Hydroxymyristoyl-ACP dehydratase is a bacterial enzyme of fatty acid synthesis. The site considered here is a stretch of beta strands and nearby loops, with a cluster of arginines alongside a mix of polar and hydrophobic side chains.

The target's sequence: MGNQWSLLKEIKATNGSHIEALGDVPADSPWFSGHFPGEPILPGVALVAAVKQAILEEALKKGMQLQLHSLRRVRFMQPVRPGDKLSISINSEDVGDDVSFSFKIMKKENIVSSGHMTAKKING

The binder is an antibody Fv, which starts as: VH: QVQLQESGPGLVKPSQTLSLTCSFSGFSLSTPGMDVGWIRQPSGKGLEWLAHIESNGDTYYNPSLKSRLTISKDTSKNQVSLKITSVTAADTAVYFCARHVGNSEGFDSWGQGTLVTVSS VL: DIQMTQSTSSLSASVGDRVTITCRASQSILGELNWYQQKPGKAVKLLIYWANQLQSGVPSRFSGSGSGTDYTLTISSLQQEDFATYFCQQFYTDPYTFGQGTKLEIK

Predicted starting complex, target first:
């Protein structure tokens, strides 16, 4: 079964500056190992990793390689638990050699995480 | 049922410290993603964000005012305080406290505001 | 600091009109923008968050749109209670900044 660490199920829709993606949180995810006995809660880094994966996969489809180099104002508002379904929304804009991203992750109608990322375009 | 209410001195002399208190109900600062902040509005002018404090105690200040601002909280009393040192006439404004929520990344509940006048 | 400009300070309209209020950021803010309503003697009210999401309890005649630097608030059929001052606000970077406001007045 591919990457067991990946929460991404599919990328639903894209355009040049926007990505919509779906995520699943399976109970057997390695992200829950040791976190927390009796009450599994997805670590915040797993949510950030899902956003990074969506960004990098979409860039690769466009023939572009990105190197993520900063995070800013990353917030985690609600716990995410096994069985949750996630919606990931990402807006982007090119600024010279950099790309800025604004992301939010939702569970149903509630934002569970949001933040900023920047990436540098890598020349071959 | 979220309610916030500002209290302050009404009148402050130049060079003094302005102290404001926000008392609120219907939510707790111990809840992640629920912050309290301060915004002011000088007469006939726009709104200016001053500061906010998160449930974990992290503070954020408007950089242009940071050297004069201190925000603090008392979670057990459901209160947030703001101090502004060395006030001048430019600090005359209506001062609002408001709840900032991570769900909307916005100030979703505001107090009615309290007027503070800086005058000799 | 990101300057938020609402080029129209005052706008006259009649009940039933479609009204559009605009807001321009001095740089791209990636949709990280909220809209507020302020009436004399009332608490400020959040209307729209993340550029286009309707806050709970806000009538569906309010909508937001825009991207990059240009954003709009639309009231599809103006009601008597909608006469107020409207502010945009960015949360893309510190400090959070507000537009100067657009006062919507009865014609």
């Amino acid at each position: 079964m591919g990457n067991q660490w990946s929460l991404l199920k599919e990328i639903k829709a894209t355009n040049g500056s926007h990505i919509e993606a779906l995520g699943d949180v399976p109970a057997d995810s390695p992200w829950f190992s040791g976190h927390f006995p009796g009450e599994p809660i997805l670590p915040g880094v797993a949510l950030v990793a899902a956003v990074k994966q969506a960004i990098l996969e979409e860039a690769l489809k466009k023939g572009m390689q990105l190197q993520l180099h900063s995070l800013r104002r990353v917030r985690f508002m609600q716990p995410v638990r096994p069985g949750d379904k996630l919606s990931i929304s990402i807006n982007s804009e090119d600024v010279g050699d950099d790309v800025s991203f604004s992301f939010k992750i939702m569970k149903k109608e509630n934002i569970v995480s949001s933040g900023h990322m920047t990436a540098k375009k890598i020349n071959g | 049922q979220v309610q916030l209410q500002e209290s302050g001195p009404g009148l402050v002399k130049p060079s003094q410290t302005l102290s404001l208190t926000c008392s609120f109900s219907g939510f707790s600062l111990s809840t992640p993603g629920m912050d309290v902040g301060w915004i002011r509005q000088p007469s006939g002018k726009g709104l200016e964000w001053l500061a906010h404090i998160e449930s974990n105690g992290d503070t954020y200040y408007n950089p242009s005012l940071k050297s004069r601002l201190t925000i603090s909280k008392d979670t057990s009393k459901n209160q947030v305080s703001l101090k502004i040192t060395s006030v001048t006439a430019a600090d005359t404004a209506v001062y609002f406290c408001a709840r900032h929520v991570g769900n909307s990344e916005g100030f979703d509940s505001w107090g009615q505001g309290t007027l503070v006048t800086v005058s000799s | 600091d990101i300057q938020m400009t609402q080029s129209t300070s005052s706008l006259s309209a009649s009940v039933g009109d479609r009204v559009t209020i605009t807001c321009r950021a001095s740089q791209s803010i990636l949709g990280e923008l909220n809209w507020y309503q302020q009436k004399p003697g009332k608490a400020v009210k959040l209307l729209i968050y993340w550029a286009n999401q309707l806050q709970s309890g806000v009538p569906s005649r309010f909508s937001g749109s825009g991207s990059g630097t240009d954003y709009t608030l639309t009231i599809s059929s103006l009601q008597q209670e909608d006469f107020a001052t409207y502010f945009c606000q960015q949360f893309y970077t510190d400090p959070y900044t507000f537009g100067q406001g657009t006062k919507l007045e009865i014609k």

Residues are numbered sequentially along each chain. Each design is compared with the reference, meaning the best one so far, beginning with this Fv. All structures and effects on binding are a prediction model's plausible guesses, not measurements.

## Light-chain Tyr92 to Asp

Is the antibody predicted to bind better with light-chain Tyr92 to Asp? No, worse. In the reference, this CDR-L3 tyrosine rests against target His116 while its backbone hydrogen-bonds to target Arg72 and Arg73. An acid might seem a natural partner for those arginines, yet with Asp the model cannot place the antibody confidently. Nearby opposite charges are apparently no guarantee of a good fit.

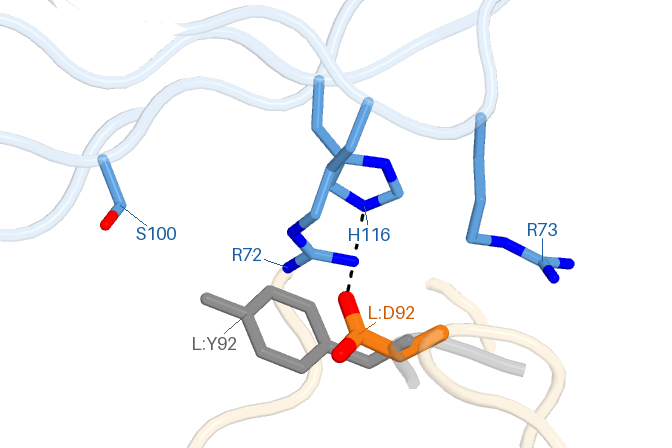
Light-chain Tyr92 to Asp, with the old side chain in gray, the new one in orange, and target Arg72, Arg73 and His116 in blue. Throughout, dashed lines are the polar contacts of just the one model drawn; only those that persist from model to model count as bonds in the text.

## Light-chain Leu30 to Tyr

Does light-chain Leu30 to Tyr make predicted binding stronger or weaker? Weaker. Leu30, in CDR-L1, lies across two target strands, touching Asn91, Ser92 and Glu93 on one and Ser100, Phe101 and Ser102 on the other. Its backbone also hydrogen-bonds to target Asn91. The tyrosine design has no reliable docked structure, perhaps because a long, rigid ring fits this surface poorly.

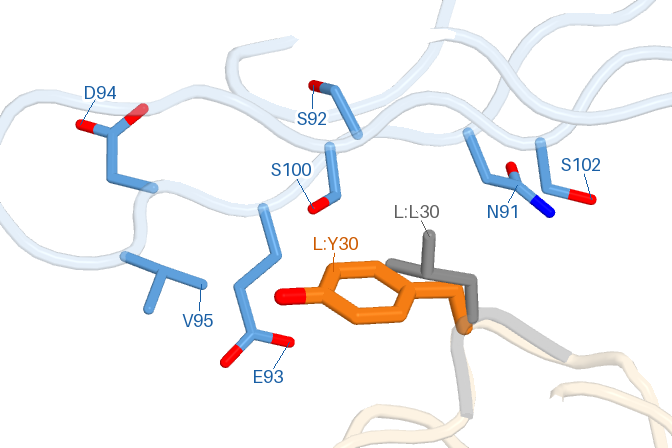
Light-chain Leu30 to Tyr, laid onto the reference's pose, with target Asn91, Glu93, Val95 and Ser100.

## Light-chain Tyr92 to His

Is complex formation favored or disfavored by light-chain Tyr92 to His? Disfavored, the model predicts. Histidine keeps an aromatic ring where tyrosine meets target His116, though a smaller and more polar one. The complex becomes too uncertain to read new contacts from, which suggests that simply having a ring here is not enough.

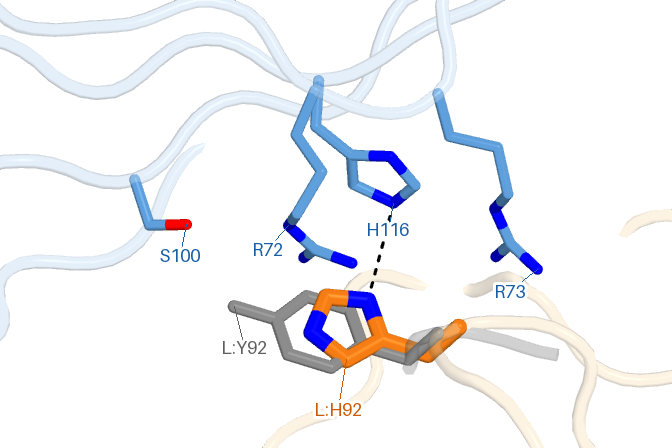
Light-chain Tyr92 to His, beside target Arg72, Arg73 and His116.

## Light-chain Leu30 to Gln

What's the verdict on light-chain Leu30 to Gln? Unfavorable: weaker predicted binding. Glutamine could in principle hydrogen-bond to the target serines and asparagine that leucine covers, but no dependable binding geometry emerges. Even a patch of mostly polar residues may prefer a snug hydrocarbon partner.

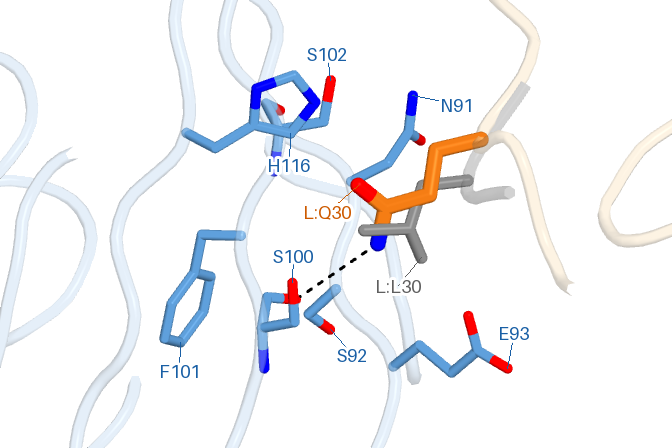
Light-chain Leu30 to Gln, with target Asn91, Ser92, Ser100 and Ser102.

## Heavy-chain Asn103 to Glu

What is the net effect of changing heavy-chain Asn103 to Glu? A gain in predicted binding, and this design becomes the reference. The CDR-H3 asparagine hydrogen-bonds to the backbone of target Ile111, whereas glutamate leans against that residue, plausibly helped by its extra methylene. Nearby, heavy-chain Glu105, already paired with target Arg75, gains a salt bridge to target Arg73. Some of the benefit may therefore come from how the whole loop settles.

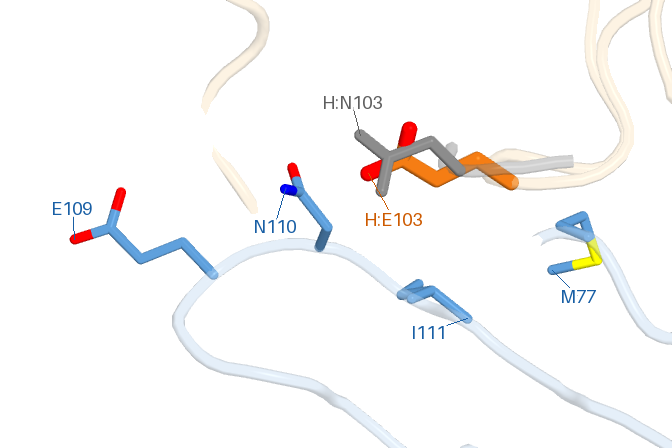
Heavy-chain Asn103 to Glu, near target Met77, Glu109, Asn110 and Ile111.

## Light-chain Leu30 to Asn

Does the model expect better binding with light-chain Leu30 to Asn? No, far worse. Asparagine has roughly leucine's branching pattern, but offers the two target strands a polar amide in place of methyl groups. The prediction no longer settles on a convincing complex, so a similar outline seems a poor substitute for nonpolar contact.

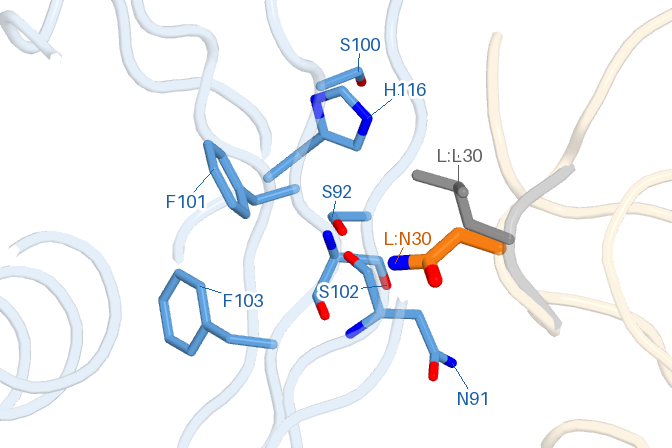
Light-chain Leu30 to Asn, overlaid on the reference's pose, with target Asn91, Ser92, Phe101 and Ser102.

## Light-chain Leu30 to Thr

Stronger or weaker: which describes binding after light-chain Leu30 to Thr? Much weaker, by prediction, and the antibody's placement is again uncertain. Threonine is shorter, branches close to the backbone and carries a hydroxyl, so it probably cannot span both strands as leucine does. Together with Tyr, Gln and Asn, it suggests that both size and hydrophobicity matter here.

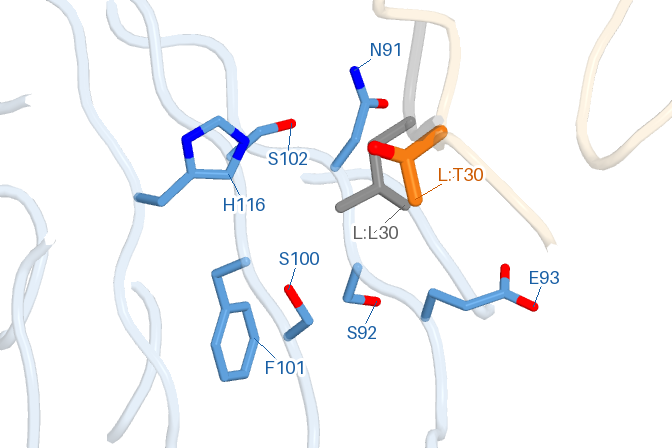
Light-chain Leu30 to Thr, with target Asn91, Glu93, Ser100 and Ser102.

## Light-chain Pro95 to Thr

Does light-chain Pro95 to Thr favor or disfavor the complex? It is predicted to favor it, and the edit is carried forward. Neither residue makes a lasting contact with the target, but next door in CDR-L3, light-chain Asp94 gains salt bridges to target Arg72 and Arg73. Light-chain Tyr49 also comes to rest on target Ile111, while light-chain Leu30 loses touch with target Glu93. Proline restricts the backbone, so replacing it may let the loop turn its acid toward the arginines.

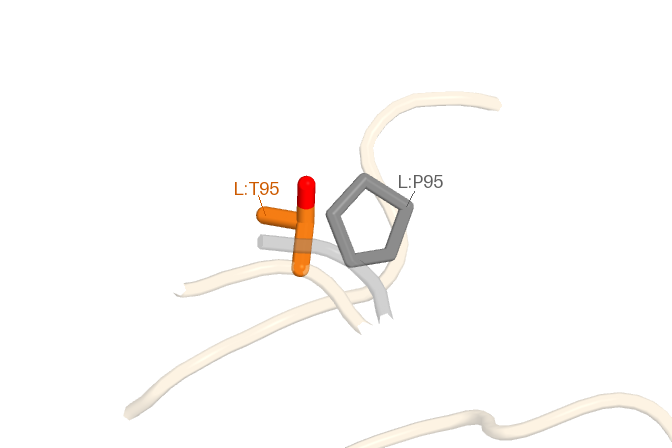
Light-chain Pro95 to Thr, with no target residue close enough to be drawn.

## Light-chain Ser28 to Tyr

What's the binding verdict on light-chain Ser28 to Tyr? Indifferent: no real change is predicted, so the reference keeps serine. In CDR-L1, Ser28 touches target Glu93 and hydrogen-bonds to it. Tyrosine gives up that bond but lies against both Glu93 and Val95 of the target, and the added surface may roughly offset the loss.

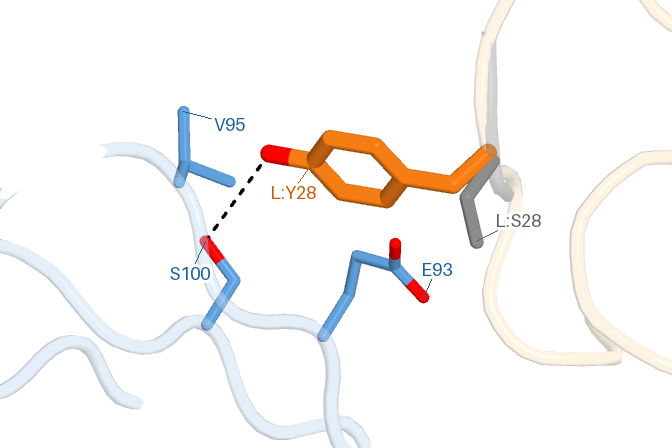
Light-chain Ser28 to Tyr, alongside target Glu93, Val95 and Ser100.

## Light-chain Tyr92 to Asn

What does light-chain Tyr92 to Asn do to binding on balance? Essentially nothing in the prediction, and tyrosine stays. Asparagine loses the contact with target His116 but keeps the backbone hydrogen bond to target Arg72. Meanwhile, light-chain Thr93 gains a backbone hydrogen bond to target Arg73, and light-chain Leu30 again touches target Glu93.

These gains may make up for the missing ring. Because Asp and His are tested on an earlier reference, the tolerance could reflect either asparagine itself or the intervening edits.

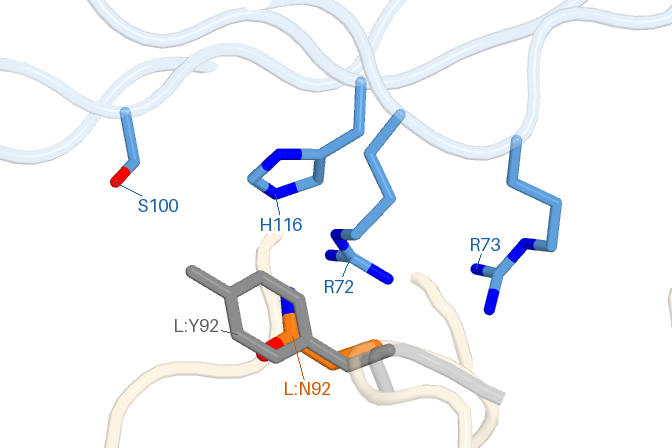
Light-chain Tyr92 to Asn, with target Arg72, Arg73 and His116.

## Light-chain Gln53 to Leu

Is binding expected to improve with light-chain Gln53 to Leu? Yes, and this design is the new reference. The CDR-L2 glutamine only grazes target Lys104, Met106 and Glu109. Leucine instead settles against target Ile111, which light-chain Trp50 also contacts. The likely benefit is trading a loosely engaged polar group for a hydrophobic pairing.

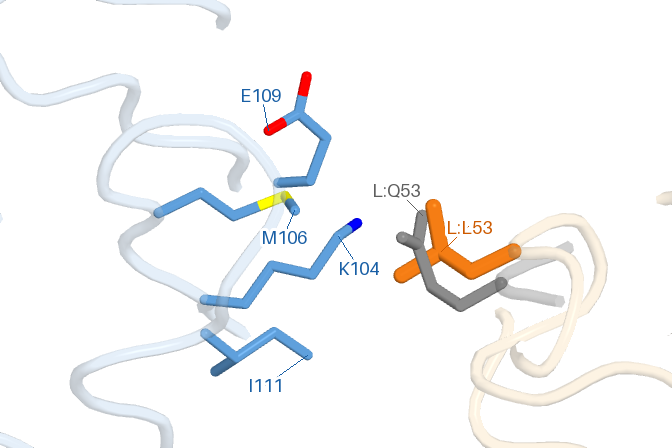
Light-chain Gln53 to Leu, near target Lys104, Met106, Glu109 and Ile111.

## Light-chain Glu32 to Gly

Is computed binding stronger or weaker with light-chain Glu32 to Gly? Far weaker. This CDR-L1 glutamate forms a salt bridge with target Arg73, hydrogen-bonds to target Ser102, and fits against that serine and target His116. Glycine has no side chain to do any of this, which probably explains why the model finds no trustworthy arrangement for the pair.

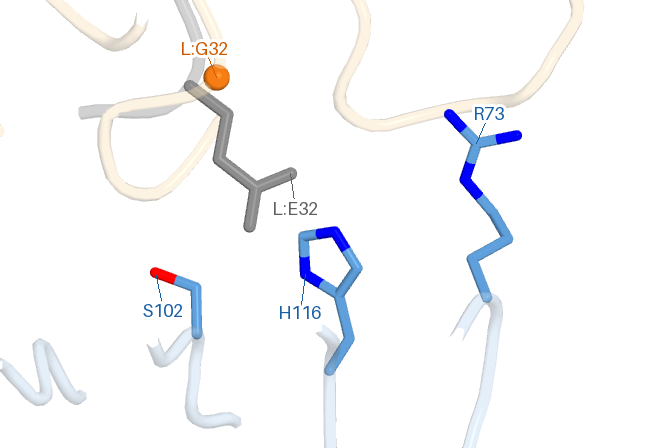
Light-chain Glu32 to Gly, with target Arg73, Ser102 and His116.

## Light-chain Phe91 to Leu

Is the complex favored or disfavored by light-chain Phe91 to Leu? Strongly disfavored in the prediction, with the docking left unresolved. Phe91, in CDR-L3, meets target Arg73 through a backbone hydrogen bond that leucine could also make, so the contacts do not explain the loss. The ring may support the antibody's own loops.

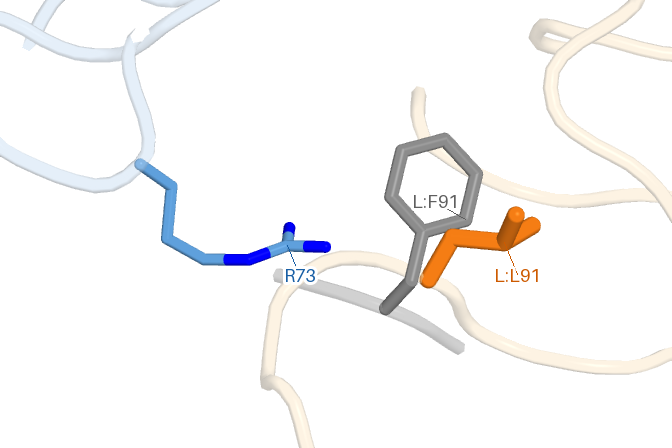
Light-chain Phe91 to Leu, beside target Arg73.

## Light-chain Glu32 to Asp

What's the verdict on light-chain Glu32 to Asp? Unfavorable: binding is predicted to weaken. Aspartate hydrogen-bonds to target Ser102 and His116 but lacks glutamate's salt bridge to target Arg73. Light-chain Asp94 also loses its bridges to target Arg72 and Arg73, and heavy-chain Glu105 no longer presses against the latter. Glutamate's extra reach may hold that arginine where several partners can use it.

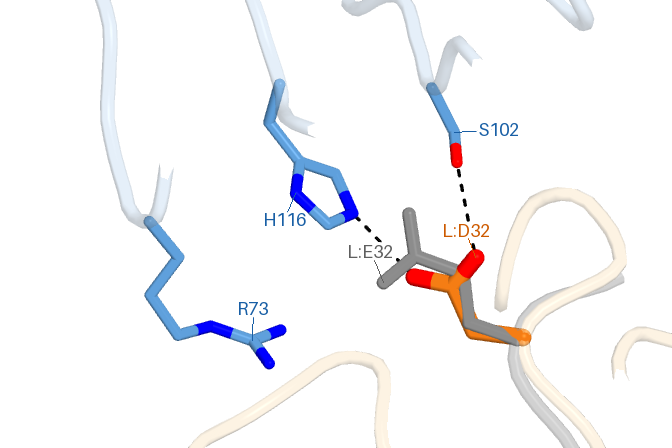
Light-chain Glu32 to Asp, with target Arg73, Ser102 and His116.

## What this target wants

The best design of the series combines heavy-chain Asn103 to Glu with light-chain Pro95 to Thr and Gln53 to Leu. It is predicted to bind far better than the start, with a confidently modeled interface.

Its sequence: VH: QVQLQESGPGLVKPSQTLSLTCSFSGFSLSTPGMDVGWIRQPSGKGLEWLAHIESNGDTYYNPSLKSRLTISKDTSKNQVSLKITSVTAADTAVYFCARHVGESEGFDSWGQGTLVTVSS VL: DIQMTQSTSSLSASVGDRVTITCRASQSILGELNWYQQKPGKAVKLLIYWANLLQSGVPSRFSGSGSGTDYTLTISSLQQEDFATYFCQQFYTDTYTFGQGTKLEIK

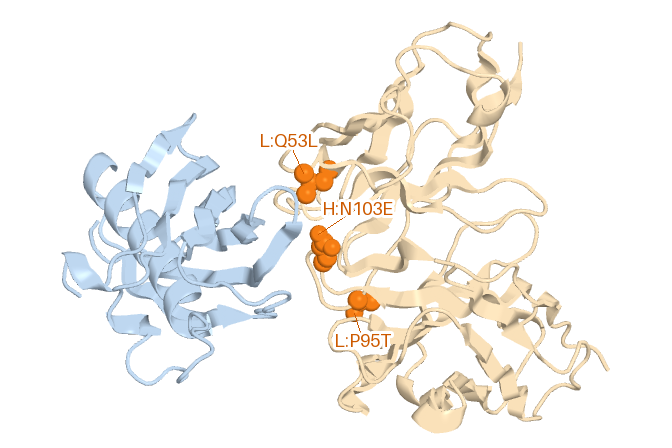
The whole final complex, with the target in pale blue, the antibody in pale orange and the side chains that differ from the start as orange spheres.

The predictions favor acids placed to reach the target's arginines: light-chain Glu32 for Arg73, light-chain Asp94 for Arg72 and Arg73, heavy-chain Glu105 for Arg73 and Arg75, and heavy-chain Glu54 for Arg75. Backbone hydrogen bonds from light-chain residues 91 to 93 add to this network, and that loop does better with Thr than Pro at position 95.

On the strands, they favor hydrophobic side chains, with light-chain Leu30 spanning two strands and light-chain Trp50 and Leu53 against target Ile111. In the final complex, heavy-chain Glu103 both touches that isoleucine and hydrogen-bonds to its backbone.

Within the light chain, there is some latitude for Tyr at position 28 and, in the later background, Asn at 92. The predictions argue against Asp or His at 92, a bulkier or more polar residue at 30, a shorter side chain at 32, and leucine in place of Phe91.